User: What surface does this nanobody cover on its target, the substrate-binding protein of a LysR family transcriptional regulator from Actinomycetes?

Target: MDDRGLDVSSVVWASEAVYLSIDPSRTTEPITVERLAERPLILPEARWGNADPTRRQLLERAQNAGVSLSPVVEVESPALALTLAARGVGDTVISLPLARSLGHLENLRWVSLDPPLPETFAFITRRDAHLSPATRVLMELATKHLGRLEVPPPR

Starting nanobody: EVQLQASGGGLVQAGGSLRLSCAASGSVSGIRYMAWYRQSPGKERELVAKSFARTTIYADSVKGRFTISNDAAKNTVDLQMNSLKPEDTAVYYCNAQFYPDGGRLGDDGDVWGQGTQVTVSS

This is the structural model for those sequences.
Amino acid sequence: MDDRGLDVSSVVWASEAVYLSIDPSRTTEPITVERLAERPLILPEARWGNADPTRRQLLERAQNAGVSLSPVVEVESPALALTLAARGVGDTVISLPLARSLGHLENLRWVSLDPPLPETFAFITRRDAHLSPATRVLMELATKHLGRLEVPPPR
Amino acid sequence: EVQLQASGGGLVQAGGSLRLSCAASGSVSGIRYMAWYRQSPGKERELVAKSFARTTIYADSVKGRFTISNDAAKNTVDLQMNSLKPEDTAVYYCNAQFYPDGGRLGDDGDVWGQGTQVTVSS
Repeated sequence: MDDRGLDVSSVVWASEAVYLSIDPSRTTEPITVERLAERPLILPEARWGNADPTRRQLLERAQNAGVSLSPVVEVESPALALTLAARGVGDTVISLPLARSLGHLENLRWVSLDPPLPETFAFITRRDAHLSPATRVLMELATKHLGRLEVPPPR
Repeated sequence: EVQLQASGGGLVQAGGSLRLSCAASGSVSGIRYMAWYRQSPGKERELVAKSFARTTIYADSVKGRFTISNDAAKNTVDLQMNSLKPEDTAVYYCNAQFYPDGGRLGDDGDVWGQGTQVTVSS
């Protein structure tokens, strides 16, 4: 097998994907994948392979638990999934910091999965490449932006 | 109603060590994670270390020198700071995310402890 010639940085950010619904009775406690299988799910499509890592991880967990997830709607993006969920078409599983950045803040409710579905972010670079000063600044800005999505500044 | 109590700040010479501790009390069953942030004068607050599930994350500037550790039985998170540098001088804040009963997506579930000053002299 060929050497990929890639380096993965240390983890620069961690959060979780969460279950989202407008129905408060569905968000009273963390949700297992078995209970999730009973929900009217809206999930991003997987037709581009691993285009949505959240869907991939969720399906792997379902397979390990011996349940099938059959979404009632498949959409092309997490943003559309969130919009449809906010309109009551169904429920969805989206990265928490992403969901908060996309809006619909007043009527969607959330709980974590049980156990949590963690998400980590790291940079991938070529092993033999020198990172330009501009690339390093971009990486620093992206890291700071991810940090701001979860925590407002102190007053 | 979670309350956070932070301790352990102070003055230390460069190369020295400090241990910060943060204890959560109250209705702690809704705590999602606990973390340490810091803010230097004239700069934005930044994440120092976060412990979530089995994942730990560190700012690049402290990796290898700082260690976050949890005691789930006591609901505490500690930050061991070794090989301290003057640029580590900041107010350090303990933070917890708390969301009882599945809050709204827009709810601010952040709980903050009072800041503790860490000053590293050369």

Model: It covers the target's stretch from V11 to E16, a patch running from around R100 to W110, and the C-terminal region near E150. Both chains are numbered sequentially, with no antibody numbering scheme. Every structure and effect described here comes from computational prediction, not measurement.

User: What does G102→E do in the nanobody's CDR3?

Model: The mutant underperforms badly in silico. G102 makes a backbone hydrogen bond with target T27, while the glutamate version has no reliable pose. The loop may need glycine's flexibility or small size here.

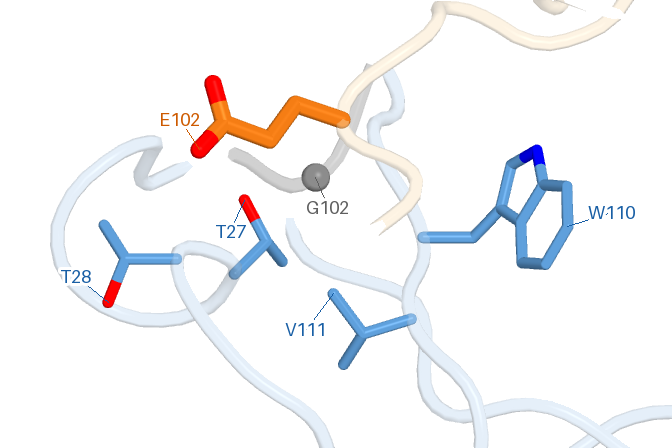
G102→E near target T27, T28 and W110, with the old side chain gray, the new one orange and target residues blue. Dashes in these pictures mark polar contacts in a single prediction; some don't hold up in repeat predictions, and the text doesn't count them.

User: And Y99→D, in the same loop?

Model: Computed binding goes down sharply. The tyrosine rests against target W110, but with aspartate the complex cannot be modelled confidently. A short, charged side chain is probably a poor substitute for a broad ring.

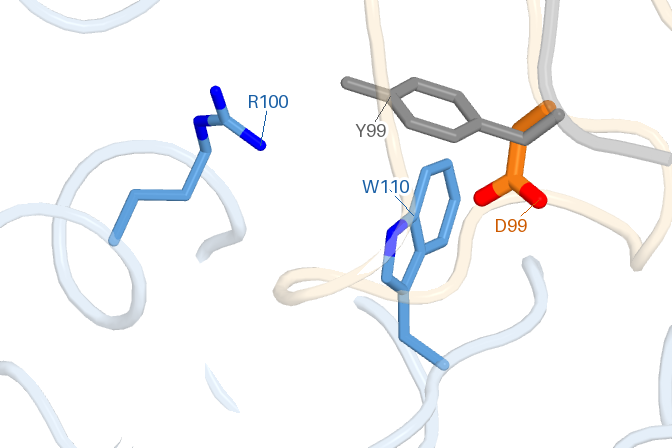
Y99→D overlaid on the parent pose, with target R100 and W110.

User: How does K50→G in CDR2 fare?

Model: It ranks lower. The lysine hydrogen-bonds to the backbone of target A14 and forms a salt bridge with target E150. Glycine has no side chain to do either, which may explain why its placement is uncertain.

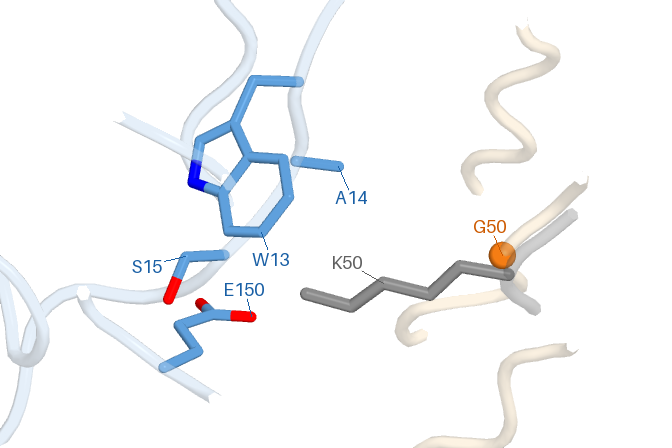
K50→G overlaid on the parent pose, with target W13, A14 and E150.

User: What about I57→E, also in CDR2?

Model: This substitution is expected to hurt a great deal. The isoleucine lies against target V11, V12 and W13, and no dependable pose emerges for glutamate. Putting a charge on that hydrophobic patch is likely costly.

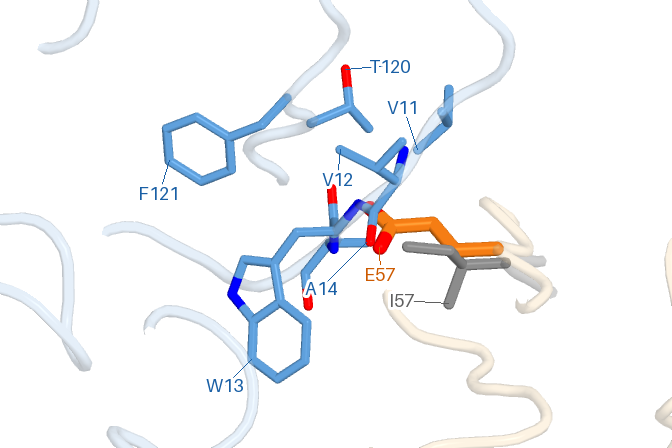
I57→E overlaid on the parent pose, with target V11, V12 and W13.

User: And I57→L?

Model: It ranks about level with the parent sequence, which stays as it is. Leucine covers the same V11, V12 and W13, suggesting that hydrophobic character matters more here than branching. Nanobody Y99 also trades target W110 for P30.

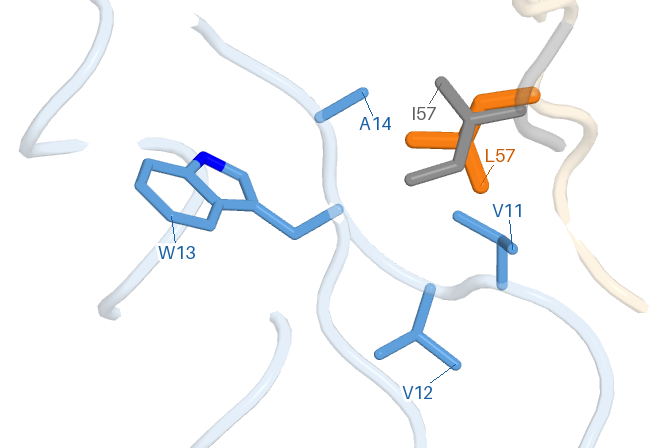
I57→L with target V11, V12 and W13.

User: What happens with Y99→I?

Model: The mutant underperforms in silico, though less severely than the aspartate version. Tyrosine's contact with target W110 gives way to an unreliable pose. Hydrophobicity alone seems insufficient, so the ring's size or shape may matter.

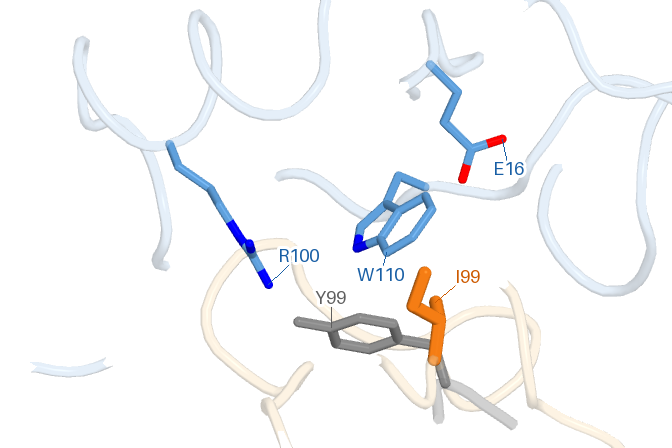
Y99→I with target E16, R100 and W110.

User: How about K50→R?

Model: Computed binding goes up, and this mutant becomes the parent sequence. Arginine keeps the hydrogen bond to the target's A14 backbone and the salt bridge with E150, and adds packing against W13. Its flat guanidinium group plausibly suits the tryptophan while preserving the positive charge. Nanobody L105 also gains a backbone hydrogen bond with the target's own L105.

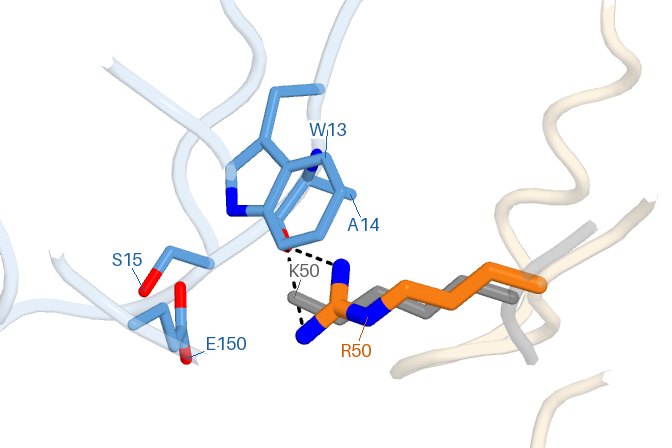
K50→R with target W13, A14 and E150.

User: What does L105→F do in CDR3?

Model: The ranking is essentially unchanged, so leucine stays. It nestles among target L20, A99, R100, L105, L108 and W110. Phenylalanine fills much the same pocket, reaching L96 instead of A99, but loses leucine's backbone hydrogen bonds. Elsewhere, nanobody D108 gains a salt bridge with target R100 and G102 loses its bond to target T27. The gains and losses may cancel.

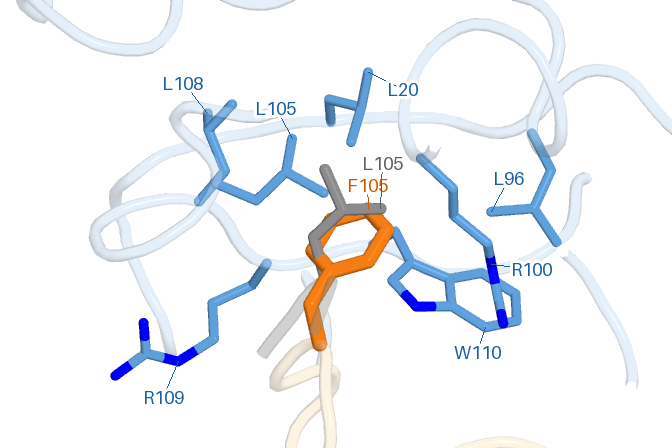
L105→F with target L20, L96, R100, L105, L108 and W110.

User: And F52→I in CDR2?

Model: It outperforms the parent sequence in silico and replaces it. Both side chains touch target A14, S15 and E16, so those contacts alone do not explain the gain. The smaller isoleucine may let the loop settle better, since neighbouring A53 now reaches target P116, although some contacts elsewhere disappear.

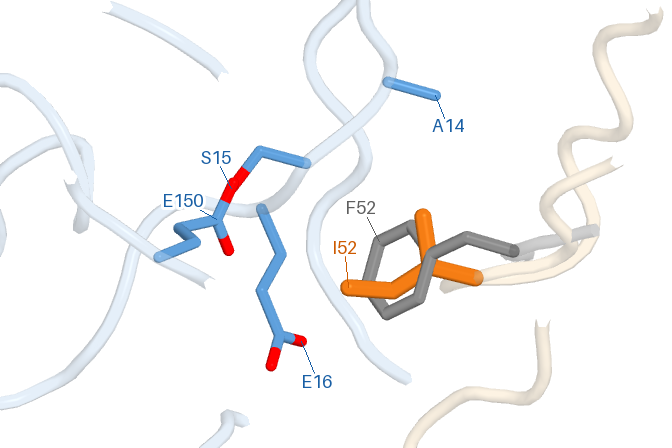
F52→I with target A14, S15 and E16.

User: What is the effect of R32→N in CDR1?

Model: It is predicted to destabilize the complex. Arginine forms salt bridges with target E16 and E150 and leans on W110. Asparagine keeps only the tryptophan contact, which suggests that these glutamates favor a positive partner.

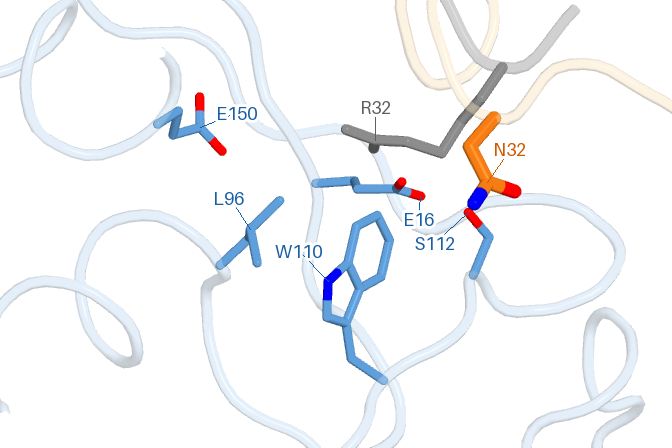
R32→N with target E16, W110 and E150.

User: How does G103→F in CDR3 compare?

Model: Computed binding holds roughly steady, and glycine is kept. The backbone hydrogen bond with target W110 survives, and the new ring packs against that residue. However, nanobody R104, L105 and G106 each lose contact of some kind, perhaps offsetting the addition.

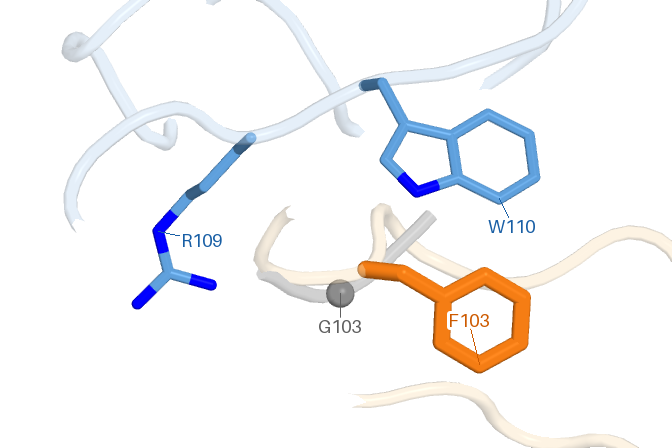
G103→F with target R109 and W110.

User: What about I52→Y?

Model: It ranks far lower. Tyrosine still touches target S15 and E16 and even hydrogen-bonds to E16, but gives up isoleucine's contact with A14. Since phenylalanine does reach A14, the added hydroxyl may force a poorer fit.

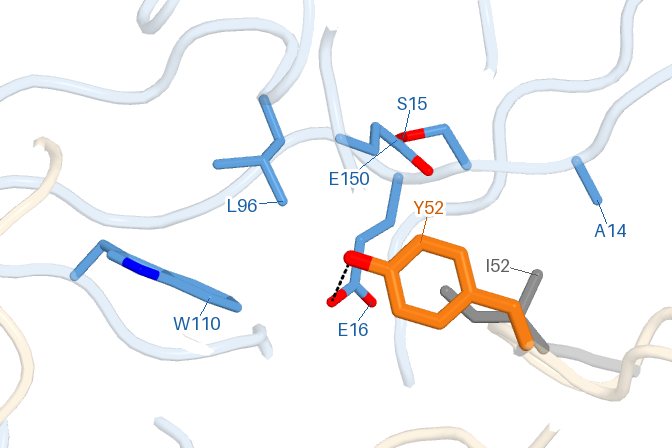
I52→Y with target A14, S15 and E16.

User: And I52→K?

Model: A large drop in computed binding follows. The nanobody shifts on the target, and lysine meets W13 in place of A14, S15 and E16. Nanobody R32 loses its hold on target E16 and W110. Despite the nearby glutamate, position 52 appears to prefer a compact nonpolar group.

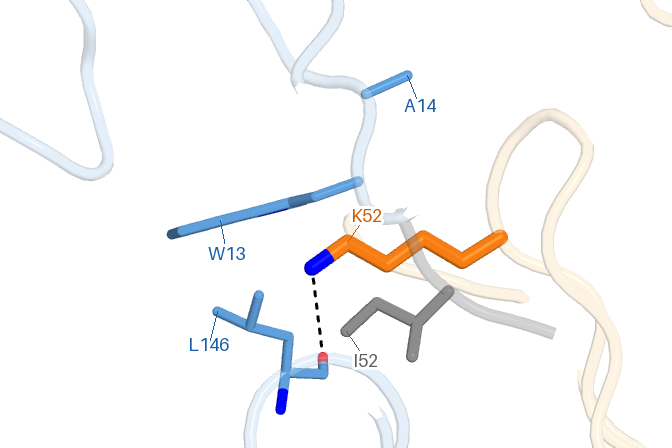
I52→K with target W13 and A14, the old binder overlaid on the new pose.

User: What does D101→S do in CDR3?

Model: It is predicted to destabilize the complex severely. The aspartate only grazes target T27 and T28, yet the serine mutant has no trustworthy pose. Those contacts do not account for so large an effect; aspartate might help shape the loop.

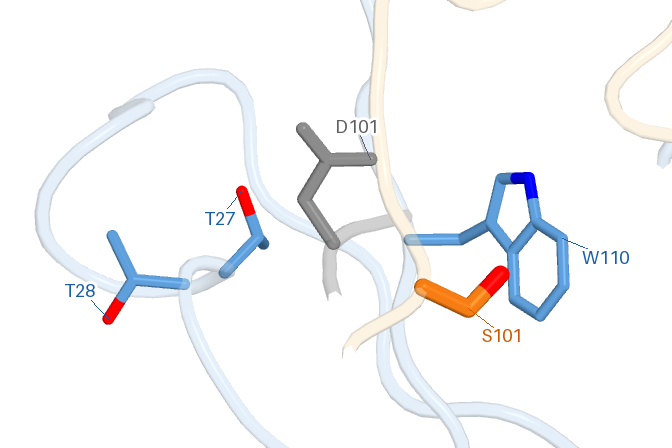
D101→S overlaid on the parent pose, with target T27, T28 and W110.

User: How does G103→W fare?

Model: It performs about like the parent sequence in silico and is not adopted. As with phenylalanine, the backbone bond to target W110 remains and the ring adds packing there, while other contacts slip, including nanobody R104 against target E106. Bulk seems tolerated here without being rewarded.

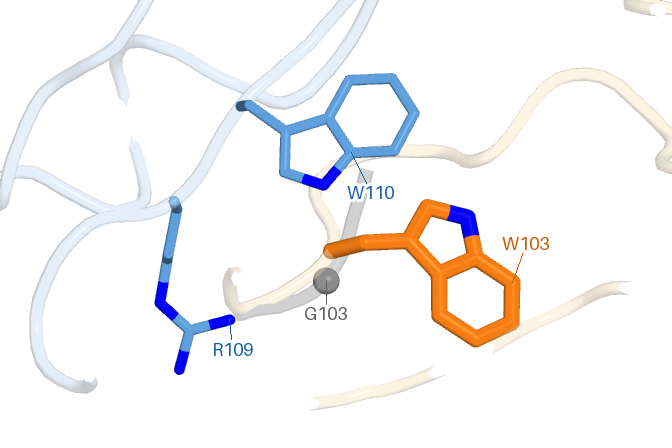
G103→W with target R109 and W110.

User: And T55→I in CDR2?

Model: It is expected neither to help nor to hurt appreciably, so threonine remains. Isoleucine extends the contact with target A14 to P118 and T120. Meanwhile nanobody I52 loses target E16 and I57 loses target A14, so the packing may simply be redistributed.

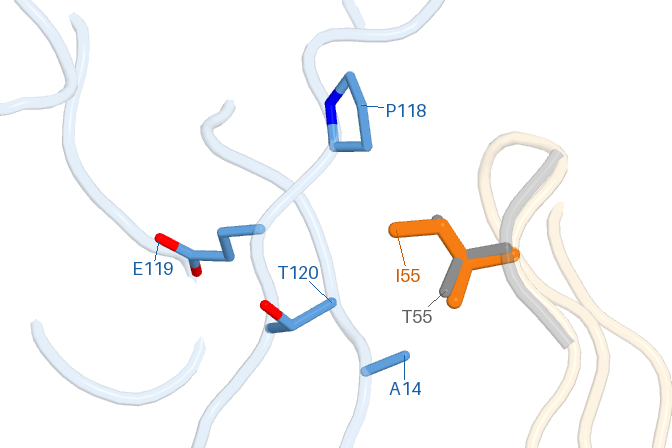
T55→I with target A14, P118 and T120.

User: What about D110→T in CDR3?

Model: The mutant ranks higher and becomes the parent sequence. Aspartate only brushes target V151 and P152, and threonine is just as lightly engaged with E150 and P152. The contacts offer little explanation, though removing a negative charge near target E150 could ease repulsion.

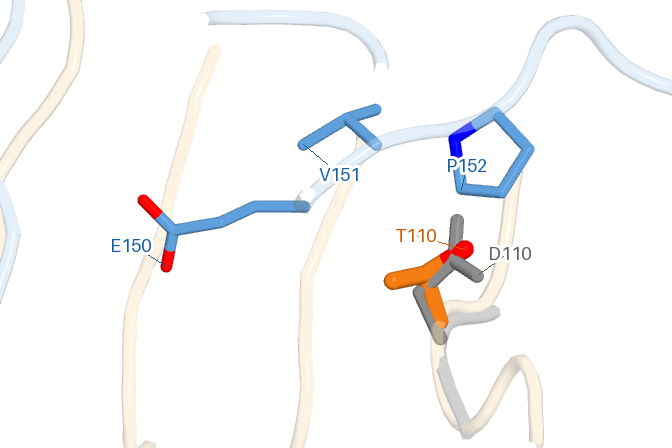
D110→T with target E150, V151 and P152.

User: What happens with R32→E?

Model: It underperforms by a wide margin in silico. In the parent sequence, arginine pairs with target E16 and E150, packs against W110 and hydrogen-bonds to S112. Glutamate yields no credible pose and would put a negative charge between acidic residues. Repulsion would explain why reversing the charge looks costlier than removing it with asparagine.

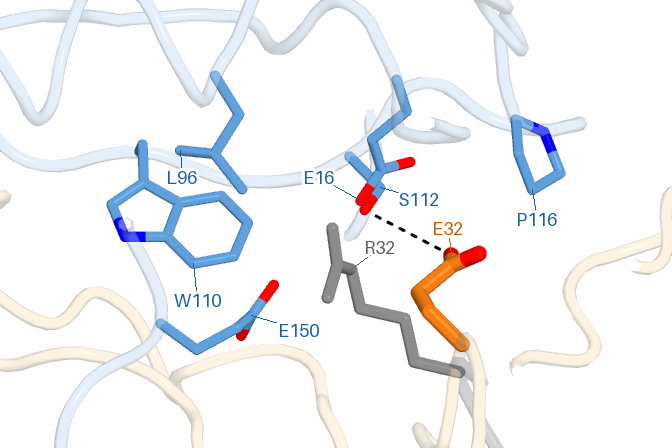
R32→E overlaid on the parent pose, with target E16, W110, S112 and E150.

User: Which design is best overall?

Model: The one carrying K50→R, F52→I and D110→T. It ranks far higher than the starting nanobody and has a confidently predicted interface, though whether it really binds is unknown.

Best design: EVQLQASGGGLVQAGGSLRLSCAASGSVSGIRYMAWYRQSPGKERELVARSIARTTIYADSVKGRFTISNDAAKNTVDLQMNSLKPEDTAVYYCNAQFYPDGGRLGDDGTVWGQGTQVTVSS

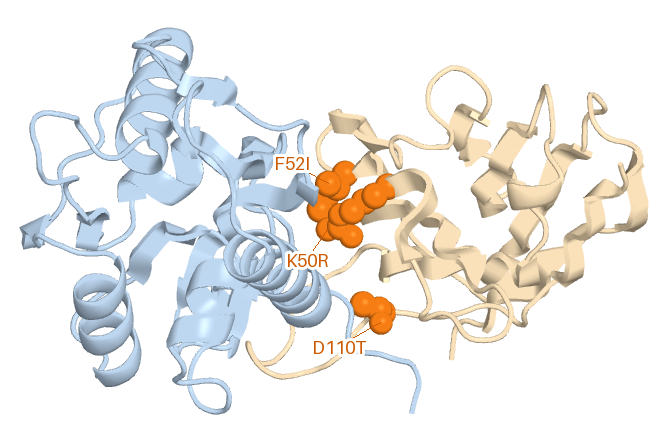
The final complex, with the target pale blue, the nanobody pale orange and side chains that differ from the start as orange spheres.

User: So what does this target want from a binder?

Model: The predictions favor positive charge facing target E16 and E150, supplied by nanobody R32 and R50, with R50 also reaching target W13 and the A14 backbone. Along the target's V11 to E16 stretch, they favor aliphatic side chains: isoleucine at nanobody position 52, and isoleucine or leucine at 57.

In CDR3, they favor leucine or phenylalanine at 105 for the pocket around target L20 and L108, and threonine over aspartate at 110. They also favor keeping Y99, G102 and D101, the last of which hydrogen-bonds to target S112 in the best design's model.

The substitutions predicted to hurt are those that remove the positive charge at nanobody position 32 or 50, put tyrosine or lysine at 52, swap Y99 for isoleucine or D101 for serine, or bring an acidic side chain to 32, 57, 99 or 102. Extra bulk at 55 or 103 adds local contacts but no clear gain in computed binding.